# Antibody Fv design against a BrnT family toxin

The target was a BrnT family toxin from an unclassified Sphingobium, possibly a single domain of the protein. The site combined a face of its strands with a helix and tail at the C terminus.

Target sequence: MRIEYDPSKRQKTLDARGLDFESIVMMFDRFHLIRTDERKDYGEVRYIMLGLLDERPVICVWTPRGDAIRVISMRIADDDEREIYWRELDRSR

Starting Fv: VH: EVQLVESGGGLVQPGGSLRLSCAASEFPISINAMSWVRQAPGKGLEWVSVILVGGKTYYADSVKGRFTISRDSSKNTLYLQMNSLRAEDTAVYYCARQDFLPFFDYWGQGTLVTVSS VL: DIQMTQPPSPLFASVGDRVTITCRASQSIKRDLAWYQQKPGKAPKLLIYKASRLDSGVPSRFSGSGSETEFTLTISSLQPDDFATYYCQQTLDYPWTFGQGTKVEIK

Predicted complex (target, then binder):
Amino acid sequence: MRIEYDPSKRQKTLDARGLDFESIVMMFDRFHLIRTDERKDYGEVRYIMLGLLDERPVICVWTPRGDAIRVISMRIADDDEREIYWRELDRSR
Amino acid sequence: EVQLVESGGGLVQPGGSLRLSCAASEFPISINAMSWVRQAPGKGLEWVSVILVGGKTYYADSVKGRFTISRDSSKNTLYLQMNSLRAEDTAVYYCARQDFLPFFDYWGQGTLVTVSS
Amino acid sequence: DIQMTQPPSPLFASVGDRVTITCRASQSIKRDLAWYQQKPGKAPKLLIYKASRLDSGVPSRFSGSGSETEFTLTISSLQPDDFATYYCQQTLDYPWTFGQGTKVEIK
């Protein structure tokens, strides 16, 4: 799987949040929940993923690009999102 | 846009079987929990079954042991196998997508199942 | 199982009225409650989730409030398009359960 992104945005996110866009591959290997990002018409399909990095729930926005994926943004999940992550993982066991 | 299209409803005798299908478009069906919800004529909504993202399933007590929810990711389709049908199973059956926030964000148009002699 | 109770149907109202529909849960569901609108021959449509969050594209005259066991859906000024049946649903625990519905009819 190839990872694409805006290098400037990747660096800002890494510096500000300690989250690396390249780490998205590890999120796909753990329990994760996905929804379509329908907040506006982006002219492309975008996904919102609630997954896990370094044992912390993380929100990642991404879009398919052929055989690659483009990472748009990444942030630590808020309290409500964390509760959802652990509850749904527990229900899936 | 996301669409869910149910099929397989019809008239069946008590004790019979039917398999309902729900074809999904514009999203991979495996990335959401998916439910069946039914509505008897002139009555309210009743949740029937869910298949979760990881494949675990839950059922309403009224259908346990008789109904089986499943999916086929290669066909992007959700199924409900209904066995040992009873008159009280008569309803419109909706396929519904679950958002993880949670709620039902998309519903199909429904397919009618009538269980009668 | 968590039972959801709505007031007896129908509820009669006129265009322009403020309409309030209540929903009671048999035990605390925190804020894990959704409201749906259904018109005859149609699938339900989501209005409100997490008790008070308005779904995209839903008119701002709709609002939801409450937590734990007592919830309300409010239509601030009823429009002709709002004559329908309204269902509450708890989304805390399986089996997910609906109220029996409240039909809003023209007075």

HC and LC mark the binder's heavy and light chain residues, numbered sequentially along each chain; unprefixed residues belong to the target. All structures and outcomes were computed, and none was tested by experiment.

At the start, HC CDR3 lay against L33, I34, R35 and L50. The LC formed salt bridges with D80, E83, R87 and R91, while HC CDR2 reached R91 and R93. Each variant was built on, and compared with, the best design so far, called the incumbent.

## 1. LC K30M

LC K30, in CDR1, formed a salt bridge with E83. With methionine there, predicted affinity was far lower, and the starting design stayed. LC M30 only grazed E83, and new contacts from HC CDR3 to T36, I59 and I84 did not compensate. Losing the positive partner for E83 was the likely cost.

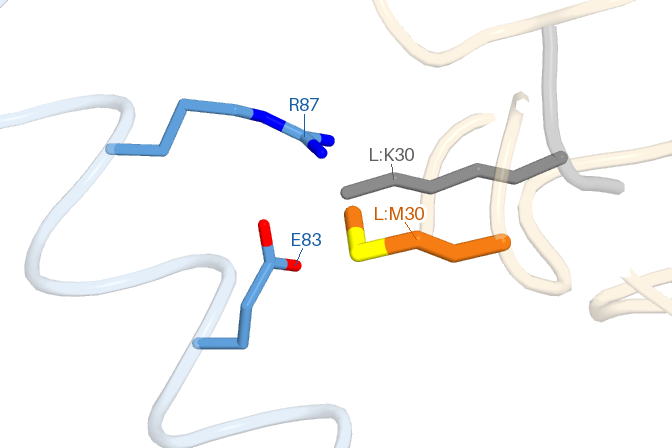
LC K30M near E83 and R87, with the old side chain gray, the new one orange and target residues blue. Dashes in these pictures mark polar contacts in a single prediction; a bond that most other predictions lack is treated as absent in the text.

## 2. HC F100Y

HC F100, in CDR3, rested against L33, I34, R35 and L50. The tyrosine variant was superior by the score and became the incumbent. It touched the same residues, so the contacts did not explain the gain. Tyrosine may suit this largely hydrophobic patch by keeping the ring and extending its reach.

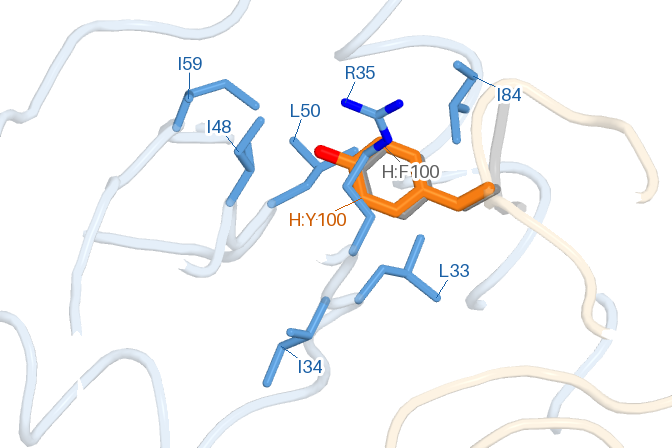
HC F100Y among L33, I34, R35, L50 and I84.

## 3. HC Y100L

Leucine replaced the new tyrosine on the L33, I34, R35 and L50 patch. The calculation strongly disfavored it, and HC Y100 was retained. The complex could not be modelled with confidence, leaving no reliable contacts to examine. Hydrophobicity alone seemed insufficient at a position where both aromatic rings had fared better.

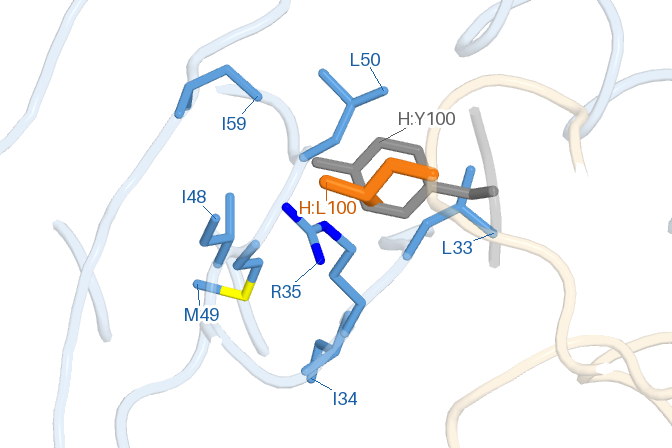
HC Y100L beside L33, I34, R35 and L50.

## 4. HC N32F

HC N32, in CDR1, made only marginal contact with I34. Phenylalanine gave higher predicted affinity and was carried forward. Its ring lay against I34, R35 and Y47, and HC R97 gained a hydrogen bond to T36. The larger, nonpolar side chain probably covered strand surface that asparagine had left open.

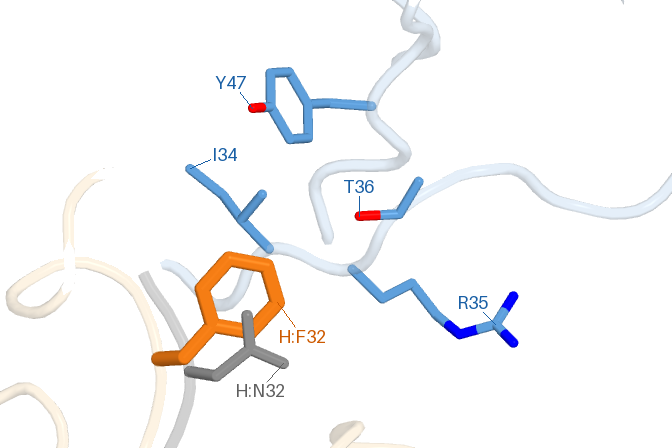
HC N32F with I34, R35, T36 and Y47.

## 5. HC Y58S

HC Y58, in CDR2, hydrogen-bonded to the backbone of R91. The serine variant was inferior by the score and was dropped. HC S58 made no lasting target contact, although HC K56 picked up a bond to the same backbone and leaned on R93. Serine has a hydroxyl too, but was presumably too short to deliver it.

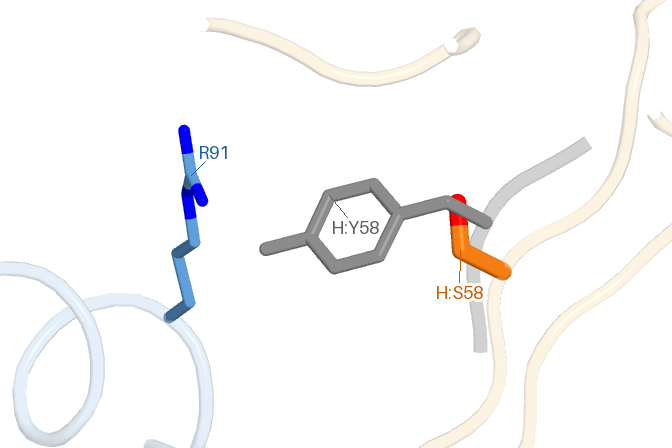
HC Y58S next to R91.

## 6. LC Y94V

LC Y94, in CDR3, touched R91 only lightly in this incumbent. Predicted affinity was much lower with valine, so tyrosine stayed. LC V94 also just brushed R91, but HC CDR2 gained packing along R91 to R93 while HC L101 lost its contact with R35. The tyrosine may have helped position neighboring loops, a role its own contacts would not reveal.

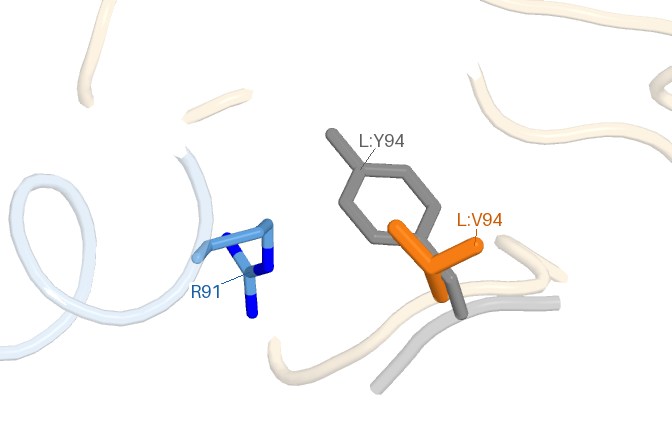
LC Y94V beside R91.

## 7. LC S56G

LC S56, in CDR2, sat at the fringe of the interface, just reaching E38. Glycine left the score essentially unchanged and was not adopted. The faint contact disappeared, and HC D105 came close to the like-charged E38. The serine side chain apparently contributed little.

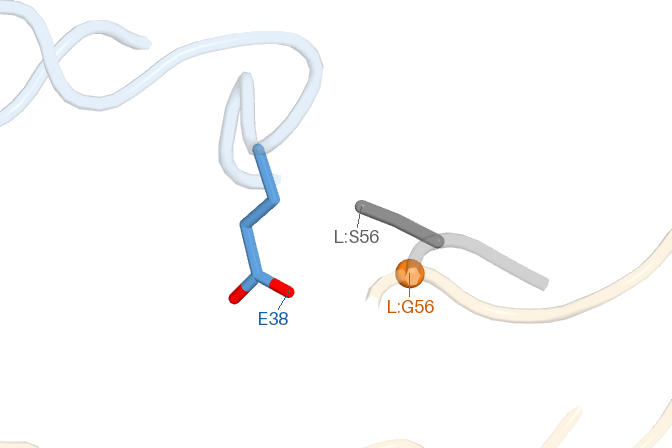
LC S56G near E38.

## 8. HC I31Y/Y106K

HC I31, in CDR1, lay against I34, and HC Y106, in CDR3, hydrogen-bonded to E38. The calculation favored the double variant, which became the incumbent. HC Y31 spread across I34, Y47 and W62, whereas HC K106 hardly reached E38. Wider aromatic packing was a plausible source of the gain, but this variant could not separate the two changes.

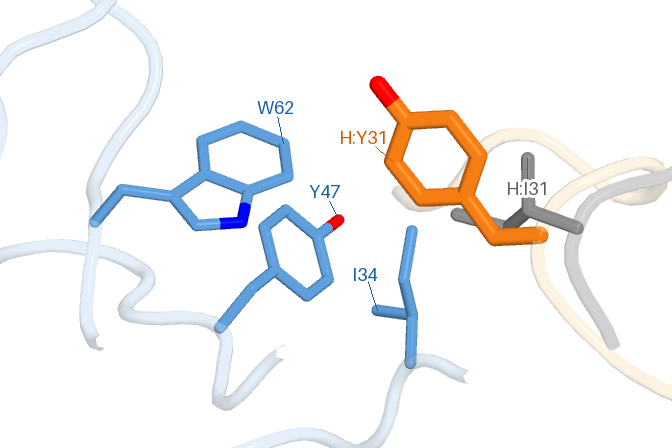
HC I31Y against I34, Y47 and W62.

## 9. HC F32V / LC L92Q

HC F32 covered I34, R35 and Y47, while LC L92, in CDR3, bonded to R91 through its own backbone. Together the changes lowered predicted affinity, and neither was kept. LC Q92 preserved the bond, which needs no particular side chain, but HC V32 retained only a glancing contact with I34. Lost ring packing was the likelier cause, though it was not isolated here.

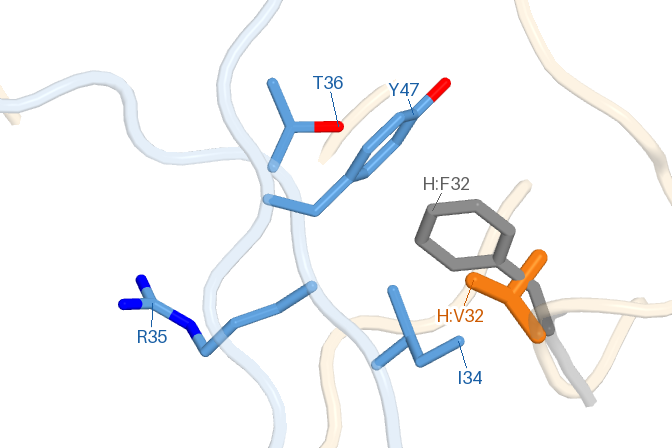
HC F32V facing I34, R35, T36 and Y47.

## 10. HC Y31F/D105L

HC Y31 contacted I34, Y47 and W62; HC D105, in CDR3, had no persistent target contact. This variant was far inferior by the score, and the incumbent stood. HC F31 kept the same partners and HC L105 merely skimmed E38, so the contacts left the drop unexplained. Either the lost hydroxyl or a structural role of the aspartate at the base of the loop could have mattered.

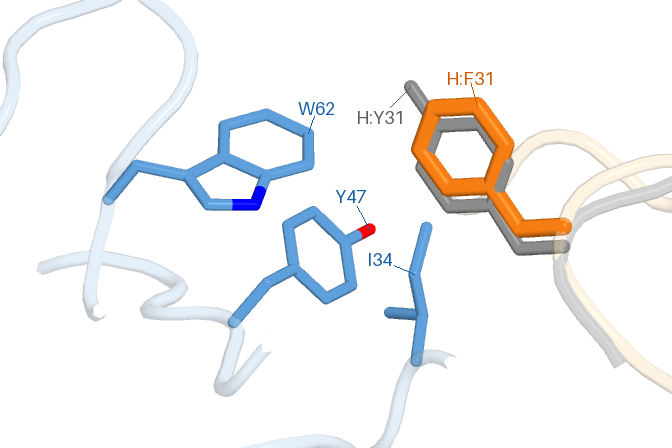
HC Y31F with I34, Y47 and W62.

## 11. HC Y31A/Y100F

HC Y31 lay on I34, Y47 and W62, and HC Y100 by now reached I84 as well as L33, I34, R35 and L50. The pair was disfavored by the calculation, so both tyrosines remained. HC A31 kept just a trace of contact with I34, and HC F100 no longer packed against I84. Both changes reduced coverage of the target, and either could have contributed.

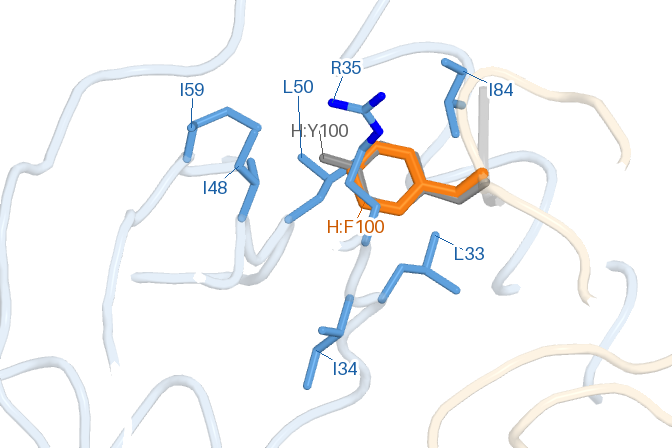
HC Y100F among L33, I34, R35, L50 and I84.

## 12. LC Y94W

In this incumbent, LC Y94 packed against R91. Tryptophan had lower predicted affinity and was set aside. It only grazed E88 and R91, while HC K56 gained contact with R93. Since smaller valine had also lost ground, the position probably depended on tyrosine's particular fit more than on bulk.

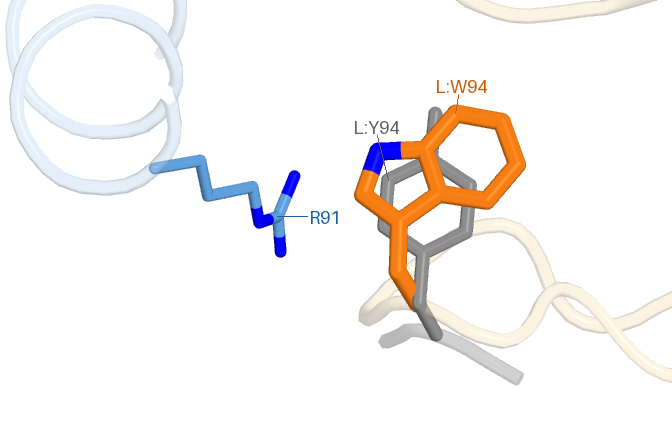
LC Y94W next to R91.

## 13. HC E26L

HC E26, in CDR1, made slight contact with Y47. The calculation rated leucine about level with it, and the incumbent was kept. HC L26 was similarly distant from Y47. The position seemed too peripheral for a swap from charged to nonpolar to matter.

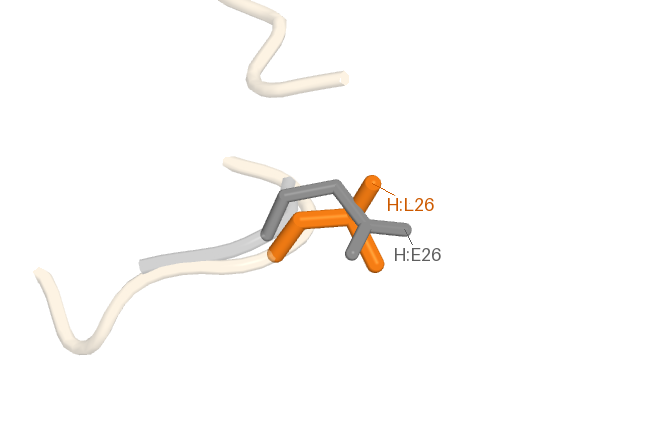
HC E26L, with no target residue near enough to be drawn.

## 14. LC D93S/Y94R

Both CDR3 residues engaged R91, LC D93 by a salt bridge and LC Y94 by packing. Predicted affinity fell sharply, and the variant was discarded. LC S93 scarcely touched R91, and LC R94 bonded to its backbone. HC L52 lost its packing on R91, HC L101 lost R35, and LC D55 neared the like-charged E38. Removing an acid and adding a base beside an arginine may have hurt, as may losing the tyrosine.

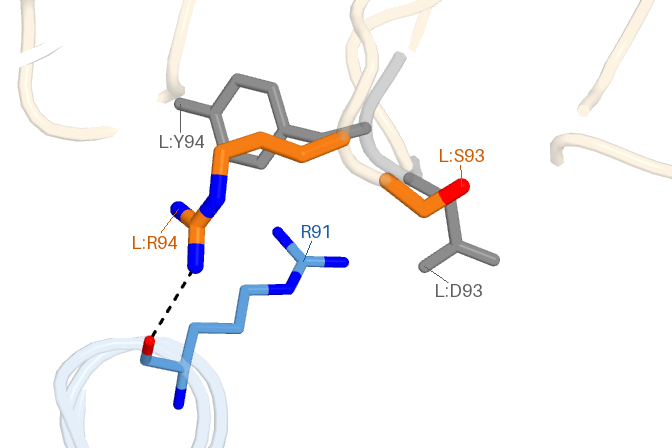
LC D93S/Y94R around R91.

## 15. LC K30R/D93H

LC K30 and LC D93 formed salt bridges with E83 and R91, respectively. The variant was comparable by the score and did not displace the incumbent. LC R30 maintained the E83 bridge, though close to the like-charged R87, while LC H93 made little contact with R91. Unless the changes offset each other, either basic residue could serve E83 and the LC D93 bridge was dispensable. That would point to LC Y94R as the larger problem in variant 14.

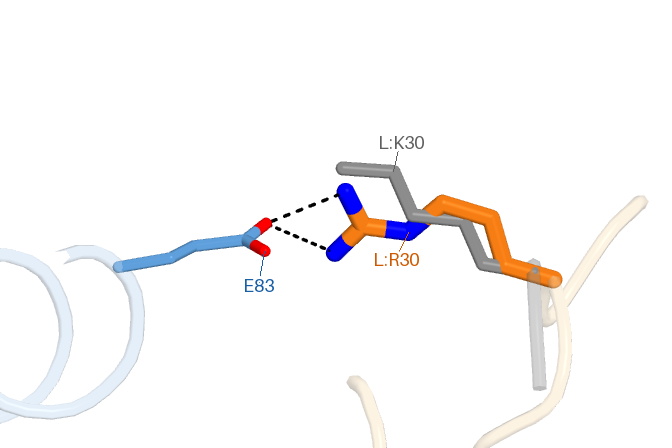
LC K30R beside E83.

## 16. HC F27E/K106R

HC F27, in CDR1, lightly touched Y47, and HC K106 did the same with E38. Predicted affinity hardly moved, and neither change was carried forward. HC E27 hydrogen-bonded to T36 and Y47 and packed on the latter, while HC R106 formed a salt bridge with E38. However, HC F32 lost its packing on Y47. That loss, or the cost of stripping water from charged groups, may have cancelled the new bonds.

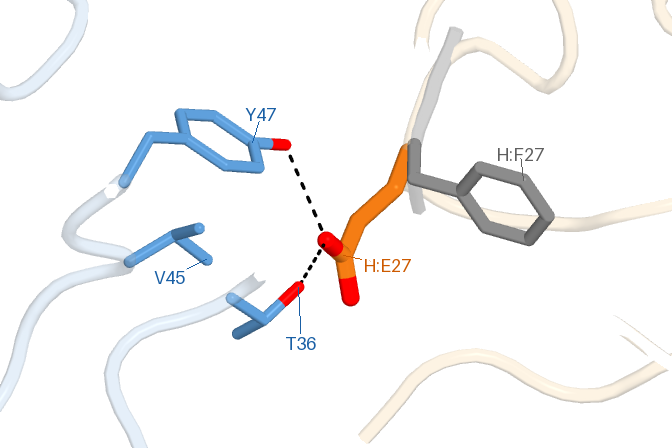
HC F27E near T36, V45 and Y47.

## 17. HC Y31L

This change acted alone on the tyrosine spanning I34, Y47 and W62. Leucine was inferior by the score, and HC Y31 stayed. HC L31 packed only on I34, much as isoleucine had before variant 8. This isolated a benefit of the tyrosine, probably its reach to the two target aromatics.

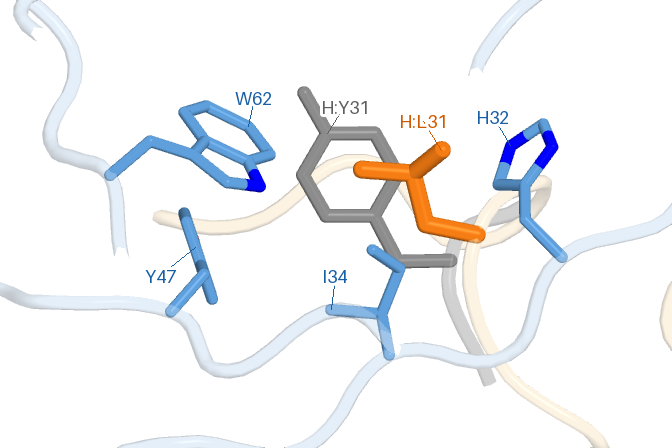
HC Y31L with H32, I34, Y47 and W62.

## 18. HC F32N

The starting asparagine was restored in place of the ring lying on I34, R35 and Y47. The calculation disfavored the reversion, leaving the incumbent in place. HC N32 was again only in faint contact with I34. In agreement with variant 4, the ring's packing appeared to matter even with tyrosine next door.

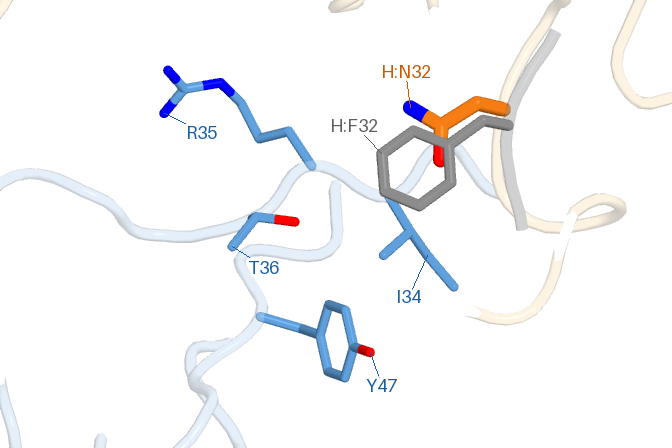
HC F32N beside I34, R35, T36 and Y47.

## The final design

The best design was variant 8, carrying HC I31Y/N32F/F100Y/Y106K and the original LC. It was far superior to the start by the score, and its interface was modelled with confidence.

Final Fv: VH: EVQLVESGGGLVQPGGSLRLSCAASEFPISYFAMSWVRQAPGKGLEWVSVILVGGKTYYADSVKGRFTISRDSSKNTLYLQMNSLRAEDTAVYYCARQDYLPFFDKWGQGTLVTVSS VL: DIQMTQPPSPLFASVGDRVTITCRASQSIKRDLAWYQQKPGKAPKLLIYKASRLDSGVPSRFSGSGSETEFTLTISSLQPDDFATYYCQQTLDYPWTFGQGTKVEIK

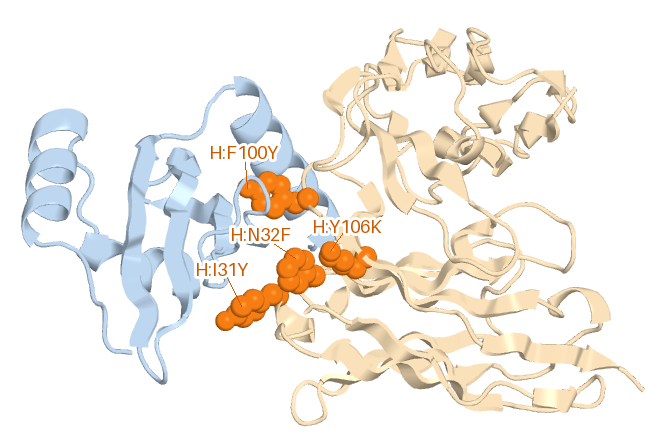
The whole final complex, with the target pale blue, the binder pale orange and side chains that differ from the start as orange spheres.

## What the predictions favor for this target

On the strand face, the predictions favored aromatic side chains: tyrosine at HC 100 over L33, I34, R35 and L50 and reaching I84, phenylalanine at HC 32 on I34, R35 and Y47, and tyrosine at HC 31 on I34, Y47 and W62. Every variant with a smaller, nonaromatic residue at these positions fared worse.

At the C-terminal end, they favored a positive charge at LC 30 for E83, and tyrosines at HC 58 and LC 94 around R91. Methionine at LC 30, serine at HC 58, and valine or tryptophan at LC 94 were each disfavored. The combinations HC Y31F/D105L and LC D93S/Y94R also merit avoiding, though their individual changes were not isolated.

The salt bridges from HC D99 to R35 and LC D32 to R87 were present in both starting and final designs but were never tested. HC 26 and LC 56 tolerated the changes tried, and added polar contacts from HC 27 and HC 106 brought no net predicted gain.